The target is a bacterial Pleckstrin homology domain-containing protein from Deinococcus.

Target sequence: MITLTFGPNTLILDVMGLDRLWSLKSHLELPLSHIQQVRVEEQAAIPWKEGLRAPGTHLPGVLAAGTFYTHGRKVFADIREGQPALVLELHHESYDQLIFQTDDLQADLLRIREALPS

Starting binder: DEISAEEFVELFSEVFEELAKNMSDDEREEMIEYFQDLFLEWRSKGGSRRTFAELYARFVRRFGRR

Predicted complex (target, then binder):
């Protein structure tokens, strides 16, 4: 679970509880101007990868938490798979995409959209 | 006589949190990799409560030192 904090021109994502262990990350911070798009993915999942791993935990069909490389993109995920998640498409960041879930996904979708530069 | 994948994670979570308190980052990564292998083994064997109990005991023997 991620909790969002909005600064004047930044977004802070705090990783809550045991997900800090599963993802091996406690927070991310980025400029709002680096967010190109926000959307909802109704059935969020990370494609299963055999053999190689990045920092984090992937239990296929259940949990994806950490850093993933998929379709030539670097993705941070903190999701329970098969459920709705927020997706941030980024530029000027080391991650191309952030995929995560919050306590009130629809409220946070709107908060992010209102904070994005037009 | 089955448990869900969500129950599998939930039941392990308490022991994980306790053990991780005294671990380095490298030890935590090793424990996570081992846990992922146990999850895949459990699922491949039908996701039973009996298999879970065997794997949980194996996990505690591996990481649950005093």
């Amino acid at each position: 679970m991620i909790t969002l904090t909005f600064g004047p021109n930044t977004l802070i994502l705090d990783v809550m509880g045991l997900d800090r262990l599963w993802s091996l990350k406690s927070h991310l911070e980025l400029p709002l101007s680096h967010i190109q798009q926000v959307r909802v993915e109704e059935q969020a999942a990370i494609p299963w990868k055999e053999g190689l791993r990045a920092p984090g935990t992937h239990l296929p069909g259940v949990l994806a938490a950490g850093t993933f490389y998929t379709h030539g993109r670097k993705v941070f995920a903190d999701i329970r798979e098969g459920q709705p998640a927020l997706v941030l498409e980024l530029h000027h960041e080391s991650y191309d995409q952030l995929i995560f879930q919050t306590d009130d996904l629809q409220a946070d979708l709107l908060r992010i959209r209102e904070a994005l530069p037009s | 006589d089955e448990i869900s994948a969500e129950e599998f994670v939930e039941l392990f979570s308490e022991v994980f949190e306790e053990l991780a308190k005294n671990m380095s980052d490298d030890e935590r990564e090793e424990m996570i990799e081992y846990f992922q292998d146990l999850f895949l083994e459990w699922r491949s064997k039908g996701g039973s409560r009996r298999t879970f109990a065997e794997l949980y005991a194996r996990f505690v023997r591996r990481f649950g030192r005093r």

All structures and binding effects here are computed predictions, not measurements.

## Candidate 1: T51V

T51, in the binder's third helix, has no steady contact with the target. The T51V variant is predicted to bind about as well as the starting design, which remains the current lead. Valine makes no lasting contact either, so trading a hydroxyl for a methyl here probably goes unnoticed by the target.

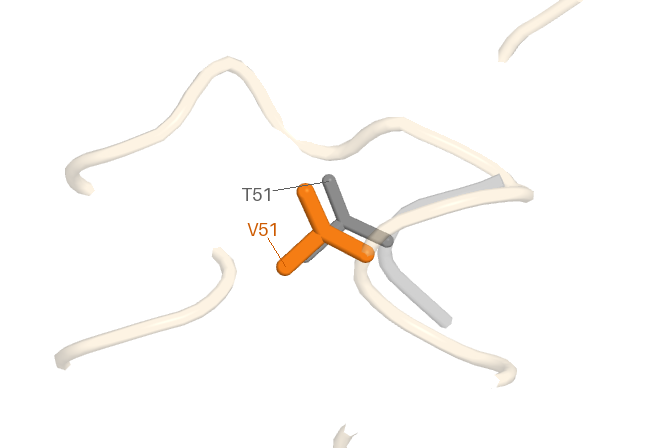
T51V, with no target residue near enough to draw; close-ups show old side chains gray, new ones orange and target residues blue. The close-ups each come from a single predicted structure, whose polar contacts are dashed; some don't hold up in repeat predictions, and the text doesn't count them.

## Candidate 2: E17L/F35L

Binder E17, in helix 1, rests against target L18, while F35, in helix 2, lies against target W22 and L59. With E17L/F35L, the binder is predicted to rank below the current lead, and both mutations are dropped. No reliable binding arrangement emerges. Leucine may cover that hydrophobic patch less well than a phenyl ring, though E17L could also be responsible.

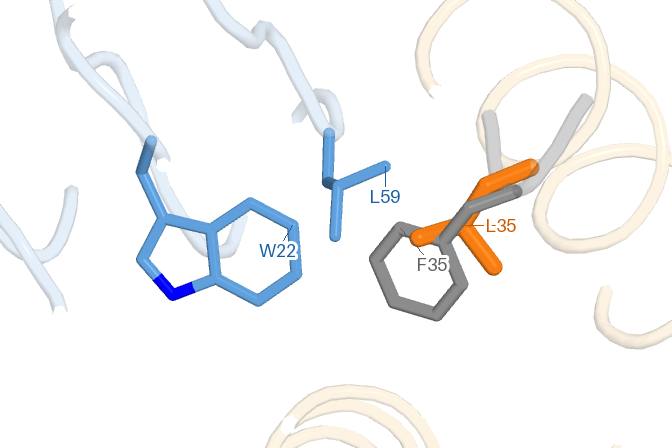
F35L beside target W22 and L59.

## Candidate 3: A5R/F16Y/E33Y/F39W

Binder A5 grazes target V62, F16 touches target L21 and W22, E33 forms a salt bridge with target R53, and F39 meets target L59 and V62. Engineered into the current lead, these mutations greatly loosen predicted binding and are discarded. The binder cannot be placed with confidence. Tyrosine cannot replace the charge of E33, which is one plausible cost among several simultaneous changes.

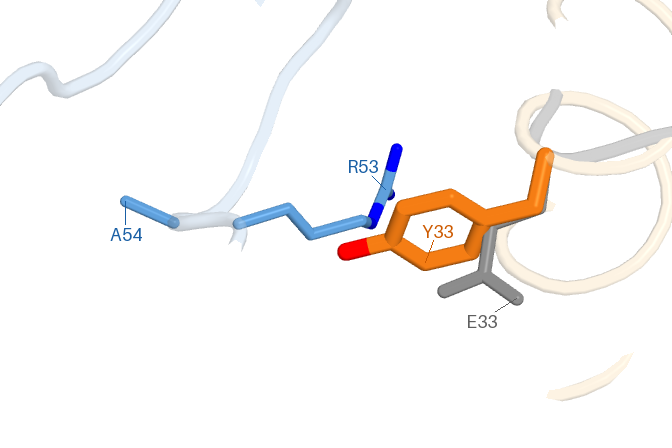
E33Y near target R53 and A54, overlaid on the earlier design's pose.

## Candidate 4: F16L/F35Y

Binder F16 and F35 both touch target W22, with F16 also reaching L21 and F35 reaching L59. Predicted affinity following F16L/F35Y turns out far lower, so the current lead stands. The modelled complex is too uncertain to read. Tyrosine may bring a hydroxyl into a greasy spot with no hydrogen-bond partner, but this pair cannot separate the two mutations.

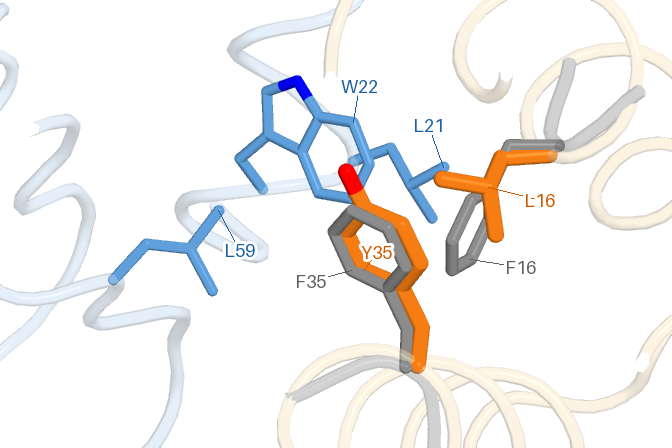
F16L/F35Y with target L21, W22 and L59, overlaid on the earlier design's pose.

## Candidate 5: F16K/E17S/R28E/I32T

These binder positions face the target's helical residues: F16 touches L21 and W22, E17 touches L18, R28 touches L21, and I32 touches L21 along with nearby L24 and T57. This variant is expected to bind far worse and is set aside. It finds no dependable placement. Putting charged or polar groups in place of F16 and I32 plausibly strips away cover that the hydrophobic target surface needs.

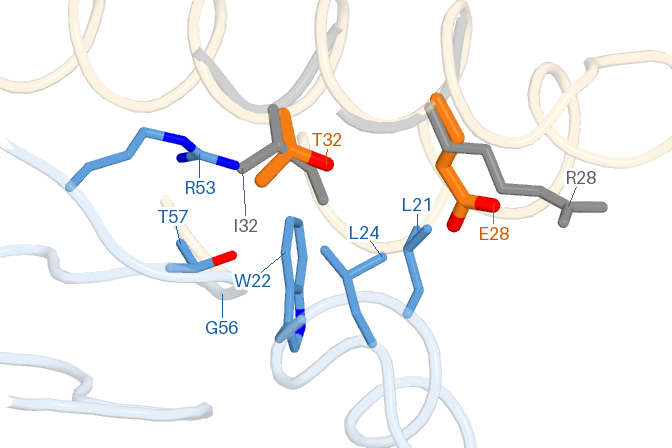
I32T and R28E near target L21, W22, L24 and T57, overlaid on the earlier design's pose.

## Candidate 6: I32L

Binder I32, in helix 2, sits against target L21, L24 and T57. With I32L alone, predicted binding rises, and this becomes the current lead. Leucine keeps L21 and L24 and trades T57 for W22, while binder F39 and L40 both gain contact with target P60. Leucine branches farther from the backbone than isoleucine, which probably lets it reach the tryptophan and seat the helix more snugly.

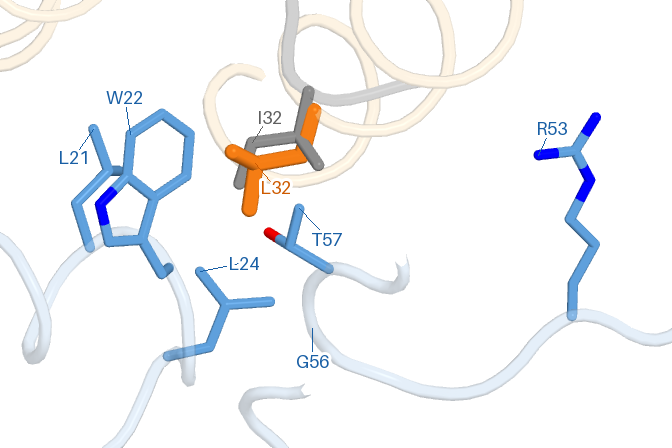
I32L among target L21, W22, L24 and T57.

## Candidate 7: F16L/R28Q

Binder F16 contacts target L21 and W22, and R28 lies along target L21. The F16L/R28Q variant is predicted to bind better and takes over as the current lead. L16 retains only W22, Q28 still touches L21, and binder F39 loses target P60. These contacts do not explain the gain. Still, leucine can evidently work at 16, which casts suspicion on F35Y in candidate 4, although that design lacked L32 and Q28.

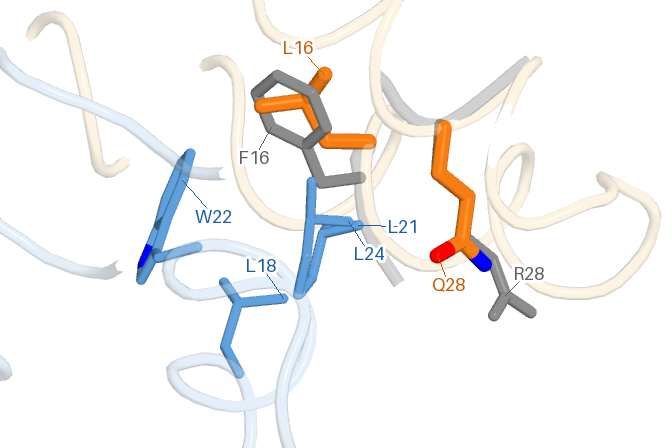
F16L/R28Q with target L18, L21, W22 and L24.

## Candidate 8: A5P

Binder A5, near the start of helix 1, only brushes target V62. With A5P, the binder likely ranks alongside the current lead in predicted binding, and the mutation is not kept. Proline makes the same glancing contact. It is probably tolerated because a helix's first turn does not need the backbone NH that proline lacks.

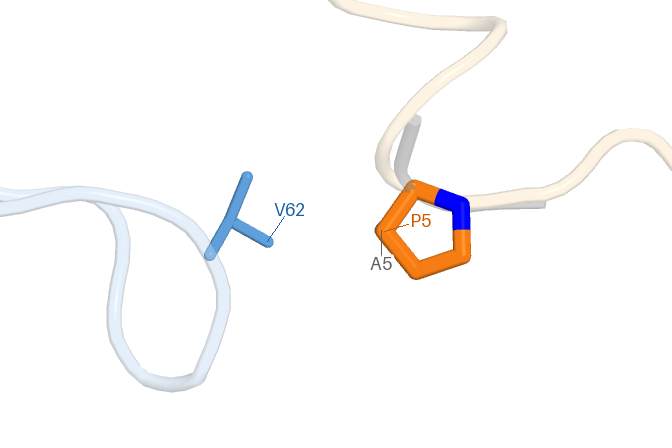
A5P beside target V62.

## Candidate 9: V15L

Binder V15, in helix 1, makes no persistent target contact. Engineered into the current lead, V15L preserves predicted binding and is not carried forward. Leucine also stays clear of the target, so this conservative swap seems to have little bearing on the interface.

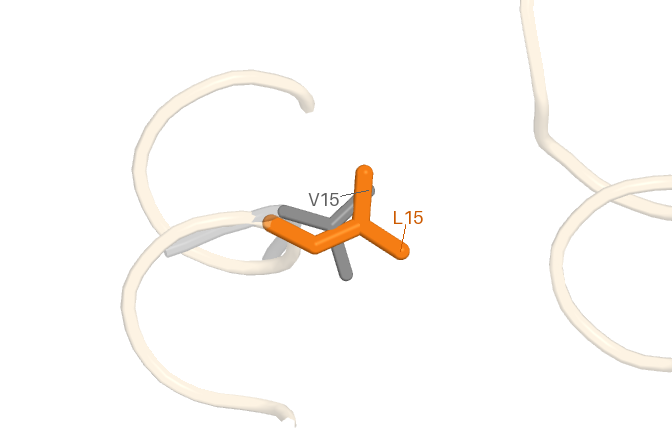
V15L, with no target residue near enough to draw.

## Candidate 10: S13A/Q28R

Binder S13 skims target L18 and W22, and Q28 leans on target L21. Predicted affinity following S13A/Q28R is essentially unchanged, and the current lead stays. A13 skims only L18, R28 reaches L24 as well as L21, and binder E29 picks up target P55. Restoring arginine at no apparent cost hints that F16L mattered more in candidate 7, though S13A clouds the comparison.

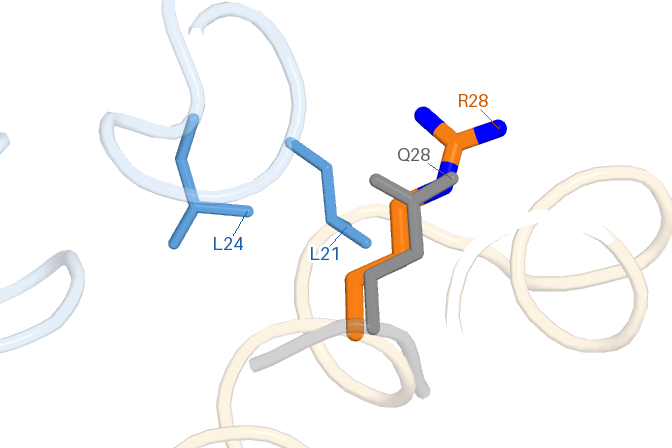
Q28R beside target L21 and L24.

## Candidate 11: E29K/E33K/Q36R/R43S

Along binder helix 2, E29 touches target L24 and E33 pairs with target R53. Q36 lies against target H58 and L59 and hydrogen-bonds to the H58 backbone, while R43 bonds to the backbone of target P60. This variant is predicted to bind far worse and is dropped. No trustworthy complex results. Swapping a salt bridge for like charges near R53, while disturbing backbone hydrogen bonds, is a likely combined cause.

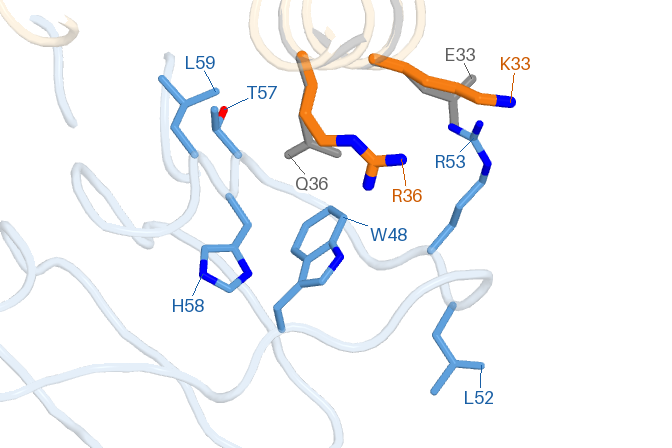
Q36R and E33K near target W48, R53, H58 and L59, overlaid on the earlier design's pose.

## Candidate 12: L32W/R43Y

Binder L32 nestles among target L21, W22 and L24, and R43 hydrogen-bonds to the backbone of target P60. With L32W/R43Y, modelled binding drops steeply, so neither is kept. The binder's position becomes uncertain. Tryptophan may be too bulky for a site that suits leucine, although R43Y could contribute.

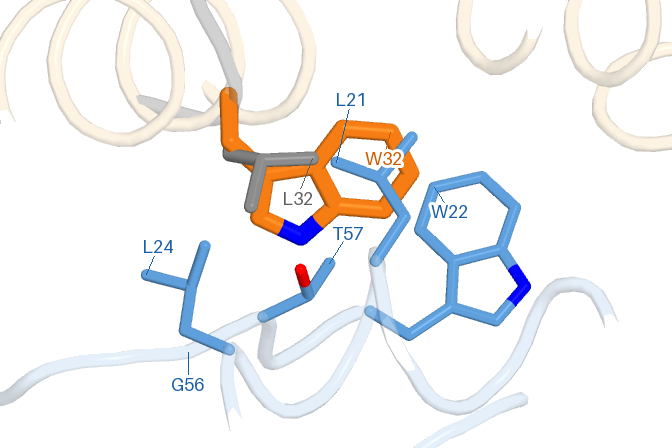
L32W among target L21, W22 and L24, overlaid on the earlier design's pose.

## Candidate 13: R43K

Binder R43, late in helix 2, donates a hydrogen bond to the backbone of target P60. The R43K variant is predicted to bind about equally, leaving the current lead in place. Lysine holds no steady target contact, so that bond appears dispensable. The other mutations in candidates 11 and 12 therefore look like the stronger suspects.

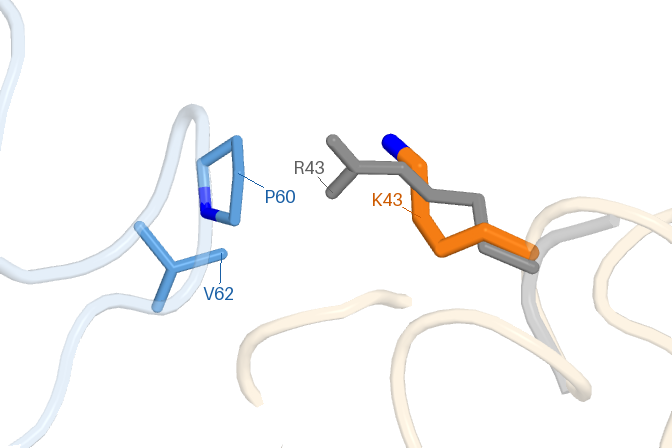
R43K near target P60 and V62.

## Candidate 14: F35L/F39R

Binder F35 covers target W22 and L59, and F39, a helical turn along, covers target L59 and V62. With F35L/F39R, the binder is expected to rank far below the current lead, and the pair is discarded. No credible docking is found. Removing both rings and bringing a charge against nonpolar residues probably undermines the hydrophobic centre of the interface.

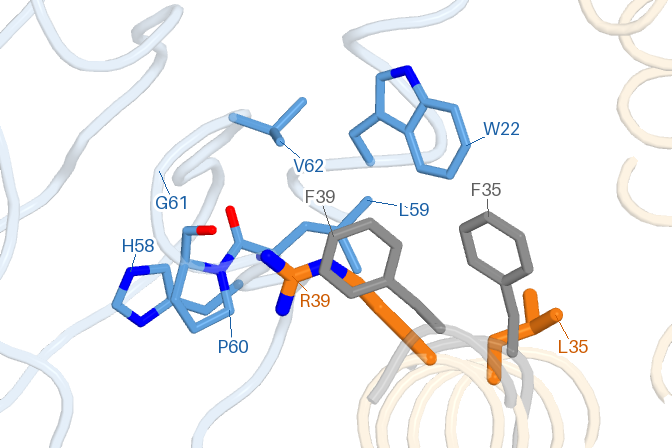
F39R and F35L near target W22, L59, P60 and V62, overlaid on the earlier design's pose.

## Candidate 15: A5P/S13E/D25E/F39Y

Binder A5 grazes target V62, S13 grazes target L18 and W22, D25 has no steady contact, and F39 rests on target L59 and V62. Engineered in together, these mutations tighten predicted binding, giving a new current lead.

Y39 keeps the phenylalanine's contacts, adds target P60 and hydrogen-bonds to its backbone. E13 settles against target L18, E25 brushes target L24, P5 still grazes V62, and binder V9 gains target L59. Tyrosine is an appealing explanation, since it keeps the ring and finds a partner for its hydroxyl. However, only A5P has been tested alone, and it was neutral.

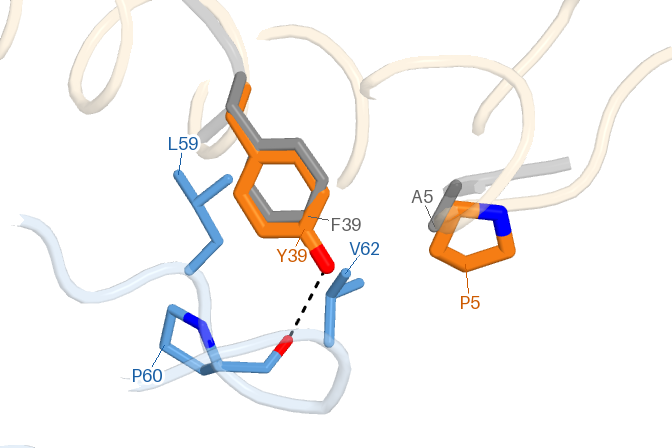
F39Y and A5P with target L59, P60 and V62.

## Candidate 16: E6R

Binder E6, early in helix 1, lightly touches target G61 and V62. Predicted affinity following E6R comes out about the same, and the mutation is not adopted. Arginine just skims V62, which binder V9 now also contacts. The charge reversal probably matters little at this nonpolar edge of the site.

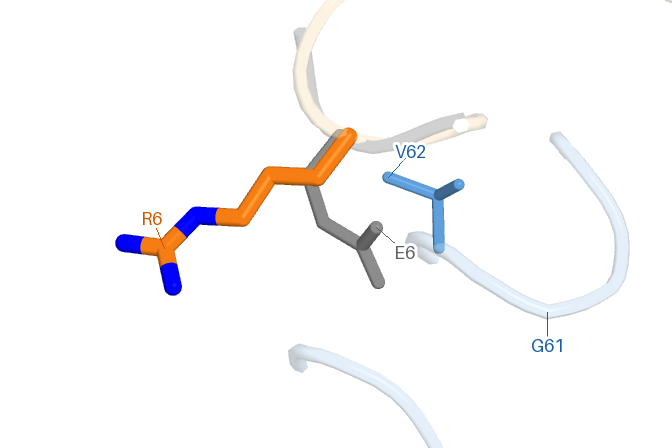
E6R near target G61 and V62.

## Candidate 17: E6R/Q28K/K45R/T51V

Binder E6 grazes target G61 and V62, Q28 touches target L21, and K45 and T51 have no lasting target contacts. This variant is predicted to bind much like the current lead, which is retained. R6 brushes target V62 and Q83, K28 reaches target L21 and L24, and R45 and V51 stay out of contact. Position 28 seems to accept several long polar side chains, perhaps because their carbon stems do the packing.

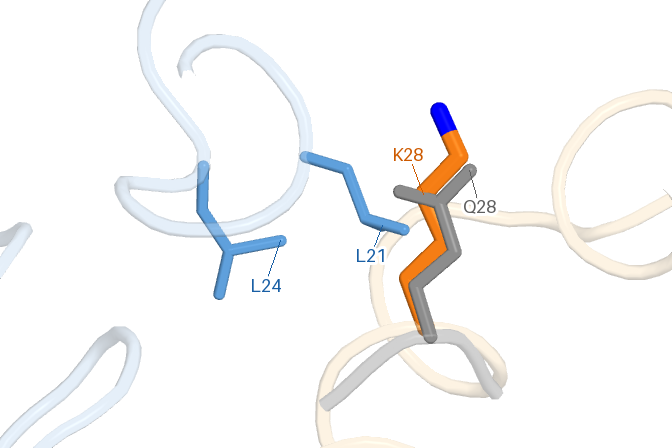
Q28K beside target L21 and L24.

## Candidate 18: V9I/E17D/E29K/F35I

Binder V9 and F35 each touch target W22 and L59, E17 touches target L18, and E29 touches target L24. With these mutations, modelled binding falls sharply, and none is kept.

I9 extends to target V62 and L63, D17 and K29 keep their predecessors' contacts, and binder P5 closes on target V62. Binder E13 gains packing and a hydrogen bond with target W22. I35, however, loses L59. That loss may outweigh the additions, which would fit the other replacements of F35, though the mutation is not isolated.

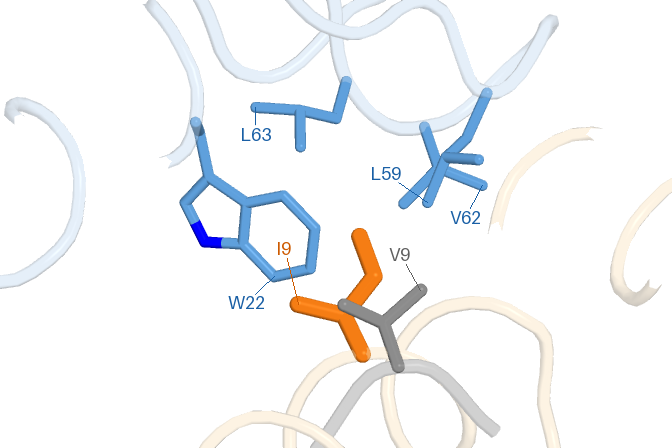
V9I among target W22, L59, V62 and L63.

## What the target wants

The best design is candidate 15, which carries A5P/S13E/F16L/D25E/R28Q/I32L/F39Y and is predicted to bind far better than the start, with a confidently modelled interface.

Final binder: DEISPEEFVELFEEVLEELAKNMSEDEQEEMLEYFQDLYLEWRSKGGSRRTFAELYARFVRRFGRR

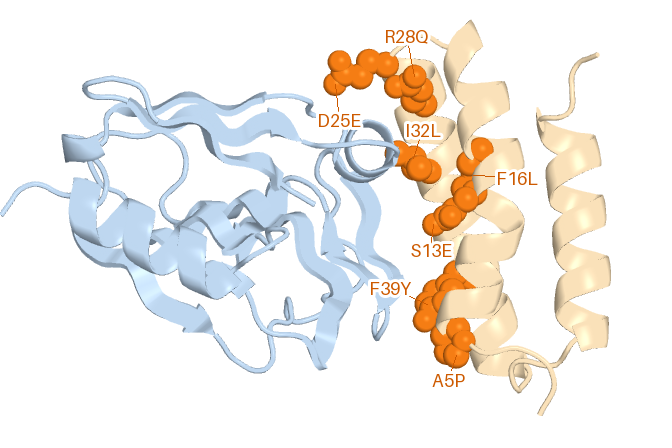
The final complex, with the target pale blue, the binder pale orange and side chains that differ from the start as orange spheres.

The predictions favor a well-fitted hydrophobic face over target L21, W22, L24, L59 and V62, supplied mainly by binder positions 9, 16, 32, 35 and 39. Leucine at 32 is the only improvement shown in isolation. Leucine suits 16, valine serves at 9, and tyrosine at 39 offers both a ring and a hydrogen bond to the target P60 backbone. Phenylalanine looks worth keeping at 35: every variant replacing it ranks lower, though always with other mutations present.

Around that core, the favored design keeps acidic E33 and D37 facing target R53, Q36 bonded to the target H58 backbone, and L40 against target W48 and P60. Binder positions 5, 6, 15, 28, 43, 45 and 51 tolerate at least some substitution.

With the caveat that these lessons come from combined mutations, the predictions argue against charges at binder 16 or 39, threonine or tryptophan at 32, tryptophan at 39, and losing the negative charge opposite target R53. Extra contacts at the rim do not appear to make up for a weakened core.